# Designing a minibinder against kynureninase

A lone tryptophan sits near the C-terminus of the target, just ahead of a proline-rich tail. The target is kynureninase from an Acidimicrobiaceae bacterium, possibly a single domain of the enzyme, and the binder is a helical protein of 90 residues.

Target sequence: MLLDAGMERVYEKSVALSERFIQLSDQQLTTLGFDVRSPRNSDQRGSHVALFHPYAQAVGLALINEQAVIPDFRPPDLLRFGFAPLYTSFADVDATVDRIVDVVEGGGIDRWRDENPLVP

Starting binder: MLEEFLSYYRRVQALYERLVDERPSDPAVARRILADIREAARRALSWYERARREGADPAVLALMEKKLKEINWYIQAADAWVKIYEKRAQ

A model of the two together, with the target as the first chain:
Amino acid sequence: MLLDAGMERVYEKSVALSERFIQLSDQQLTTLGFDVRSPRNSDQRGSHVALFHPYAQAVGLALINEQAVIPDFRPPDLLRFGFAPLYTSFADVDATVDRIVDVVEGGGIDRWRDENPLVP
Amino acid sequence: MLEEFLSYYRRVQALYERLVDERPSDPAVARRILADIREAARRALSWYERARREGADPAVLALMEKKLKEINWYIQAADAWVKIYEKRAQ
Repeated sequence: MLLDAGMERVYEKSVALSERFIQLSDQQLTTLGFDVRSPRNSDQRGSHVALFHPYAQAVGLALINEQAVIPDFRPPDLLRFGFAPLYTSFADVDATVDRIVDVVEGGGIDRWRDENPLVP
Repeated sequence: MLEEFLSYYRRVQALYERLVDERPSDPAVARRILADIREAARRALSWYERARREGADPAVLALMEKKLKEINWYIQAADAWVKIYEKRAQ
């Protein structure tokens, strides 16, 4: 019973983290071209939240290189963000959204969209 | 030349998914996966360069170029993951 209660609290935090990320995405990222593509019902999604962006790859590169955030890129246009409840605070979720905003408003898409060192 | 290129592109994807999903506890395993990603990427680039030299259809070259941008992302992300796994092992 005590172990079951502990696992229930971990699951509840996982849901709360992803819900907070979805809420902040709706409030701050939609106007920047993002769209939440994960089911909004927590019973129908895992712990990751998928964001669509037409320049998802450039956003991802900017996050990795400029903000030390590593999303999971699903070509051509999805970035997935995972929030492990044992290692992630709610402040970390807020910071992740802030870093996405900083990248996009700071011109990160332009910096990473058309340059690829593997292609001349 | 496109099919050979795509086989290496798909190999990069598969190796990256292995790195992220398996989360190897031994950093030597993670470093080996990254090395295999880099080799597959180099092979893909070699096929693209050959296609360009041989005057392949511009649409085929454009597709290859888009895939090379994705390969660059995989390399940078994989490098970042290996650094995380190395820190965990210390």

All structures and binding outcomes here are computed, and none is measured. Each variant is built on and compared with the working design, the best one up to that point.

## Y74F

The starting binder has no reliable placement on the target, so Tyr74 in its third helix has no known partner. Removing the hydroxyl is predicted to be tolerated, with no gain. Phe74 makes no consistent contact, and the starting sequence remains the working design.

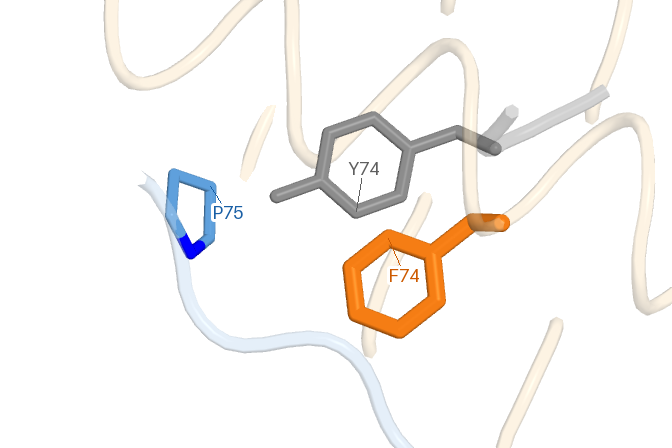
Y74F is shown with target Pro75, with the old side chain in gray, the new one in orange and the target in blue. These views use one predicted model apiece and draw its polar contacts as dashes; some don't hold up in repeat predictions, and the text doesn't count them.

## K69R

Binder Lys69, also in helix 3, likewise has no defined contacts. Arginine is predicted to be neutral here and is not kept. It only grazes target Gln57 and Asn116, probably too lightly to matter.

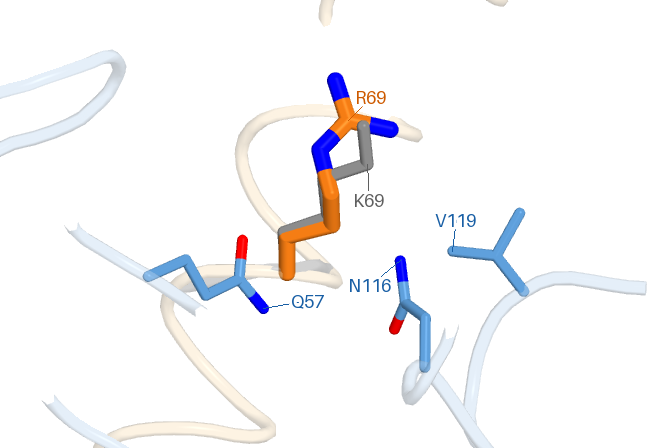
K69R is shown with target Gln57, Asn116 and Val119, the old binder overlaid on the new pose.

## E65H, L68Y and Q76M

These replacements put rings at binder positions 65 and 68 and a nonpolar chain at 76, all helix 3 sites without established partners. The combination is predicted to be damaging and is dropped. The binder still has no dependable pose, so contacts cannot explain the decline.

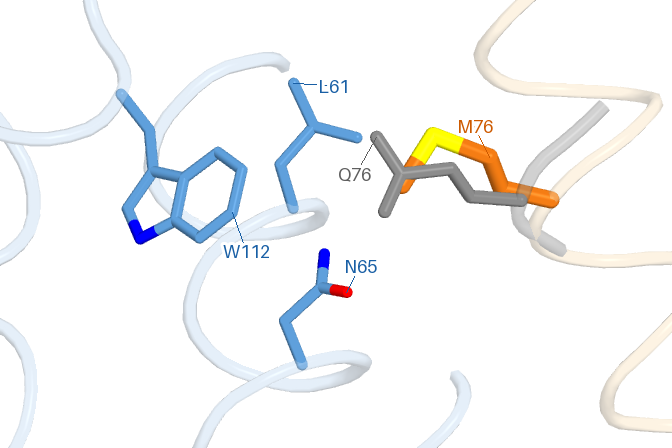
Q76M is shown with target Leu61, Asn65 and Trp112.

## Y9W

Tyr9, in the binder's first helix, has no assigned contact. The larger tryptophan is predicted to be tolerated but no better. It finds no lasting partner on the target, and tyrosine stays.

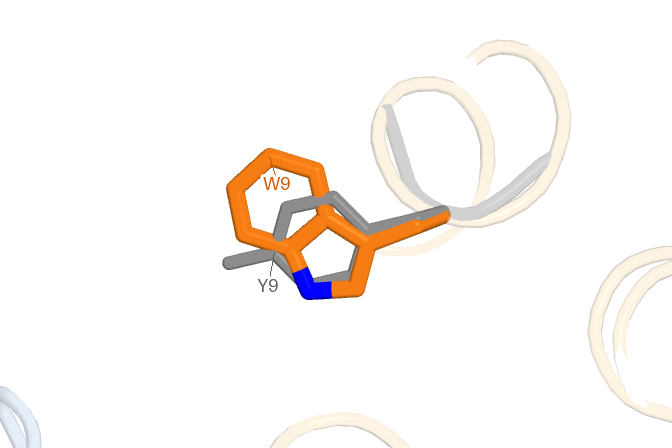
Y9W is shown with the old binder overlaid on the new pose and no target residue near enough to draw.

## Y9F

The same binder tyrosine now loses its hydroxyl. Again the prediction is neutral, and the working design stands. Phenylalanine also makes no consistent contact, suggesting that the choice of ring here matters little to the target.

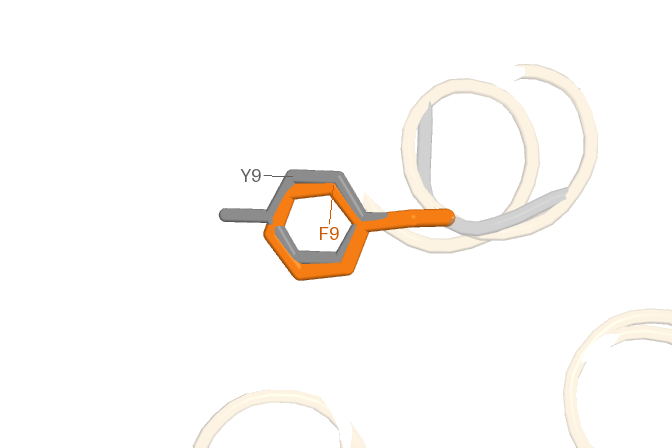
Y9F is shown with the old binder overlaid on the new pose and no target residue in range.

## E65R, K69E and E70D

This variant reverses the charges at binder positions 65 and 69 and shortens the acid at 70, none of which has a known partner. It is predicted to be damaging and is discarded. No reliable pose emerges to show why.

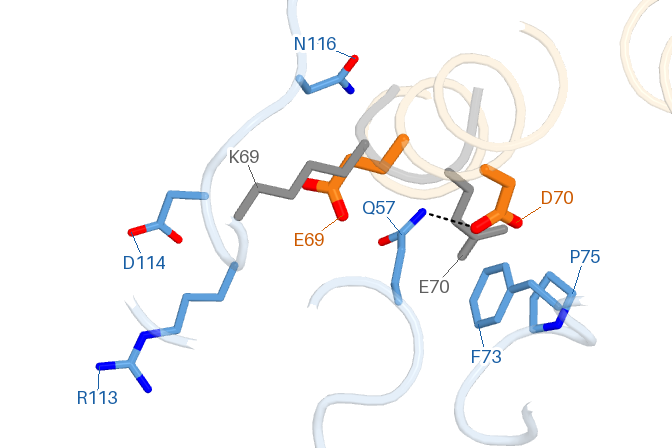
K69E and E70D are shown with target Gln57, Phe73, Pro75, Arg113, Asp114 and Asn116.

## W73Y

Binder Trp73, midway along helix 3 and without defined contacts, becomes tyrosine. The replacement is predicted to be strongly advantageous, and this variant becomes the working design.

The binder now has a defined pose. Tyr73 lies against Gln57, Gly60, Leu61 and Ile64 of a target helix and against the target's strand residue Phe73, and it hydrogen bonds to the backbone of target Pro71. Gly60 has no side chain, which plausibly leaves a hollow for a ring. Tyrosine seems to fill it while placing its hydroxyl by the backbone, whereas tryptophan is broader and carries its polar group elsewhere.

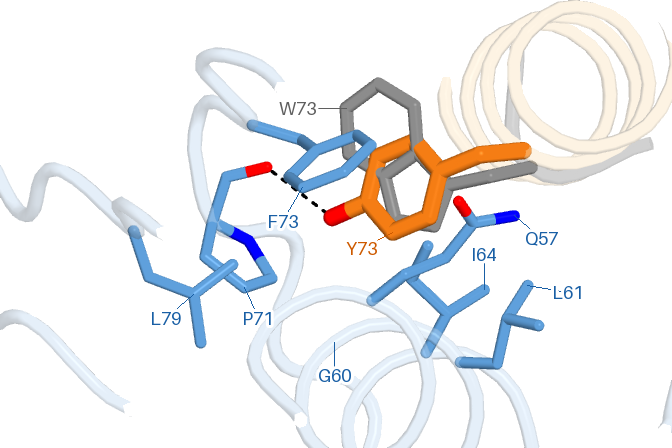
W73Y is shown with target Gln57, Gly60, Leu61, Ile64, Pro71, Phe73 and Leu79.

## V20Q, A41R and Q76H

Binder Val20 in helix 1 and Ala41 in helix 2 make no consistent contacts, while Gln76 rests on target Leu61 and hydrogen bonds to Asn65. Together the three replacements are predicted to be advantageous, and all carry forward.

Gln20 brushes target Asp72. Arg41 reaches the target's tail, hydrogen bonding to the backbone of Pro117 and Leu118 and lying against Pro120. His76 keeps glutamine's partners and adds target Ile64 and Trp112.

Other tail contacts shift. Binder Tyr48 gains Leu118 and Lys69 gains Pro117, while Glu65 and Leu68 leave Val119 and the Glu65 backbone loses its bond to Asn116. Arginine suits exposed carbonyls, and histidine offers a flat face as well as polarity. Either could contribute, but no replacement can be credited alone.

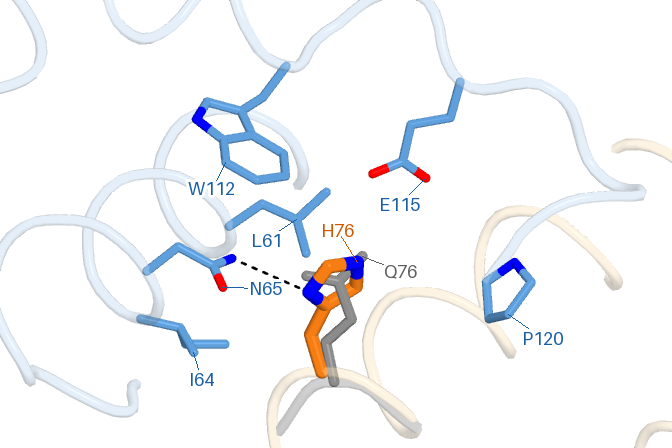
Q76H is shown with target Leu61, Ile64, Asn65, Trp112, Glu115 and Pro120.

## A80I

Binder Ala80, further along helix 3, sits against target Ile70. Isoleucine is predicted to be severely damaging, so alanine stays. Ile80 touches both Ile64 and Ile70 of the target, an apparently good hydrophobic match that does not explain the loss. Possibly a stiff side chain branching next to the backbone keeps the helix from seating properly.

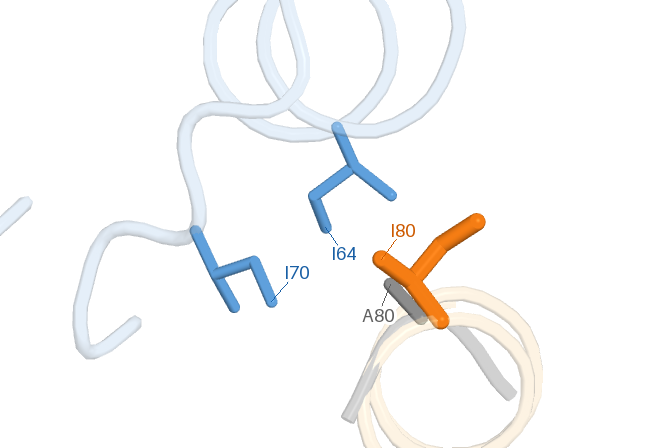
A80I is shown with target Ile64 and Ile70.

## L45I

Binder Leu45, in helix 2, makes only glancing contact with target Leu118. Its isomer is predicted to be advantageous and joins the working design. Ile45 settles against Leu118, and binder Asn72 gains a hydrogen bond to the backbone of target Pro117. With size unchanged, shape is the likely cause: an earlier branch may support the tail better.

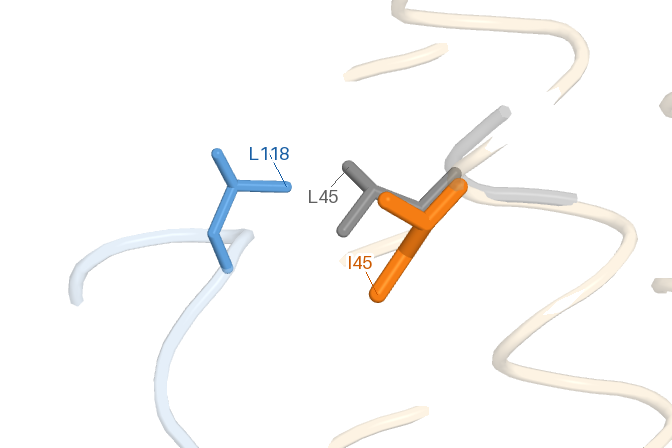
L45I is shown with target Leu118.

## E70H, A77Q and W81Y

In binder helix 3, Glu70 rests on target Pro75, Ala77 skims target Ile64 and Ile70, and Trp81 covers that same Ile70. Replacing all three is predicted to be highly damaging, and none is kept.

His70 adds target Phe73 to the Pro75 contact, Gln77 extends light contact to Pro71 and Asp72, and Tyr81 remains on Ile70. Binder Tyr74, however, loses its hydrogen bond to the backbone of target Phe73. Added bulk at 70 or 77 may disturb the fit along the strand, though the effects cannot be separated.

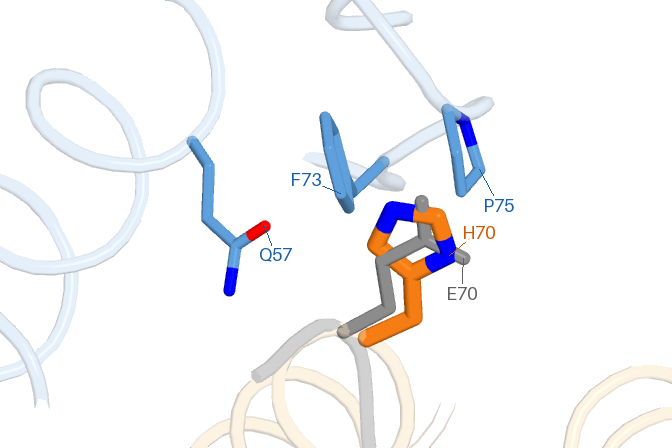
E70H is shown with target Gln57, Phe73 and Pro75.

## R23P

Arg23 lies in the loop after the binder's first helix and has no regular partner. Proline is predicted to be tolerated without benefit and is not adopted. It makes no consistent contact either, and the loop presumably accommodates its restricted backbone.

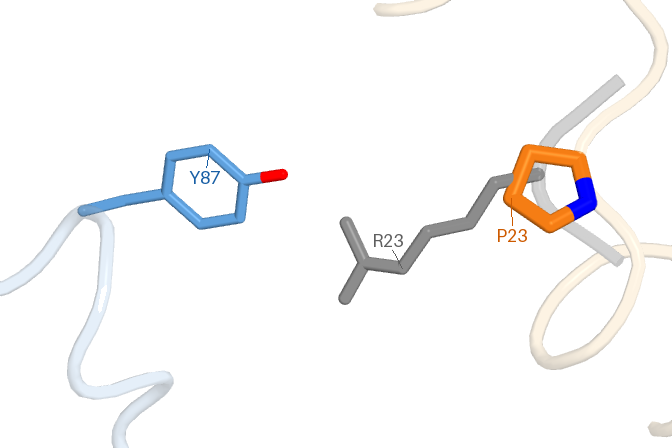
R23P is shown with target Tyr87.

## I45V

Binder Ile45, which contacts target Leu118, is shortened by one carbon. The predicted effect is neutral, and isoleucine remains. Valine preserves the contact, suggesting that the early branch the two share matters more than length.

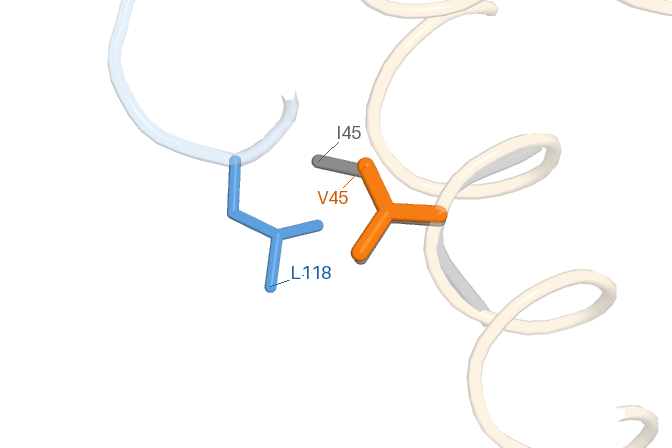
I45V is shown with target Leu118.

## I84T

Binder Ile84, late in helix 3, just reaches target Ile70. Threonine is predicted to be tolerated, leaving the working design unchanged. Its contact is equally faint, so this edge position probably does not depend on hydrophobicity.

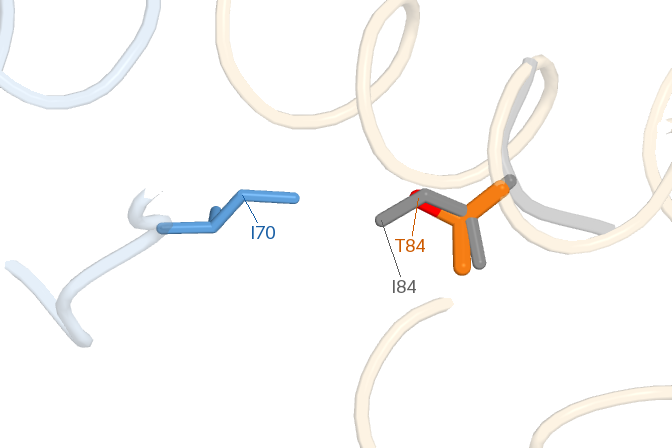
I84T is shown with target Ile70.

## K69D, Y73I and Y74L

Binder Lys69 lies on target Pro117 and bonds through its own backbone to Gln57. Tyr73 occupies the hollow by Gly60, and Tyr74 bonds to the target's Phe73 backbone. This triple replacement is predicted to be very damaging and is rejected.

The binder adopts a different pose, with Ile73 on target Leu86 and Tyr87, Leu74 on Tyr87, and Asp69 lacking a stable partner. Losing both tyrosines' rings and hydroxyls probably unseats it, although the charge reversal may contribute.

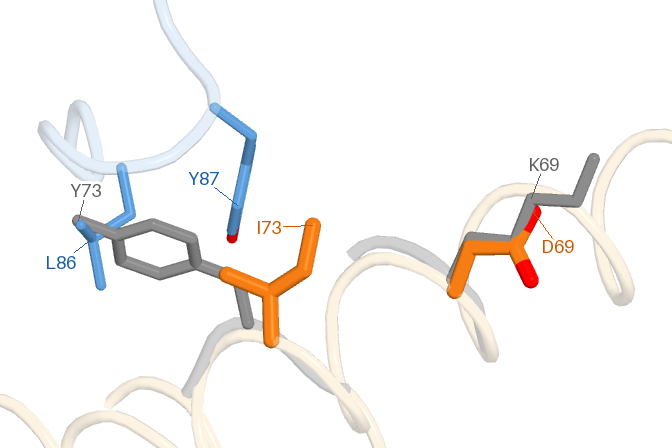
Y73I and K69D are shown with target Leu86 and Tyr87, the old binder overlaid on the new pose.

## A80R

Binder Ala80, against target Ile70, now becomes a long, charged residue. Arginine is predicted to be tolerated, with no advantage, so alanine is retained. Arg80 contacts target Ile64 and Ile70 and hydrogen bonds to the Ile64 backbone. Size alone therefore cannot explain the isoleucine result. A flexible chain, unbranched at its base, can probably bend clear where isoleucine cannot.

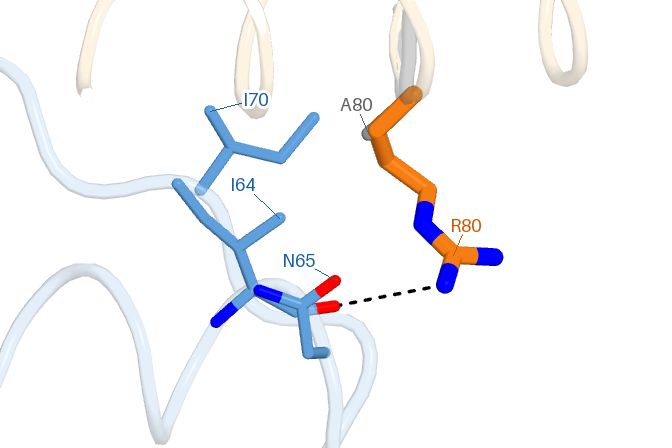
A80R is shown with target Ile64, Asn65 and Ile70.

## The resulting design

The best design carries W73Y, V20Q, A41R, Q76H and L45I. It is predicted to be far better than the start, with a confidently modelled interface.

Final binder: MLEEFLSYYRRVQALYERLQDERPSDPAVARRILADIREARRRAISWYERARREGADPAVLALMEKKLKEINYYIHAADAWVKIYEKRAQ

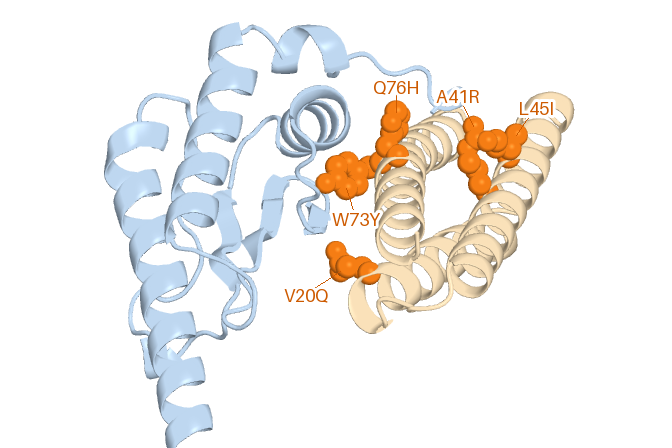
The whole final complex is shown with the target in pale blue, the binder in pale orange and the side chains that differ from the start as orange spheres.

## What the target wants

The predictions favor a helix anchored by tyrosine at binder position 73, with its ring between target Gly60, Leu61, Ile64 and Phe73 and its hydroxyl toward the Pro71 backbone. Binder Tyr74 adds a neighboring backbone bond, and the neutral Y74F result says little about it because that variant precedes the defined pose. His76 combines packing on target Leu61 and Trp112 with a bond to Asn65, while Ala80 and Trp81 cover target Ile70.

The target's tail forms the other part of the site. Here the models favor isoleucine or valine at binder position 45, alongside Tyr48, against Leu118. Binder Arg41 and Asn72 supply polar groups for the tail's backbone, while Glu65, Leu68, Lys69 and Ile75 contact its prolines. Most of these residues, including Arg41 and His76, lack an individual test in this pose.

The predictions argue against tryptophan at binder position 73, isoleucine at 80, and the combined replacements at 69, 73 and 74 or at 70, 77 and 81. Positions 23 and 84 appear more forgiving. Extra contacts alone are a poor guide, since the modelled site seems to reward a close fit and hydrogen bonds to the target's exposed backbone.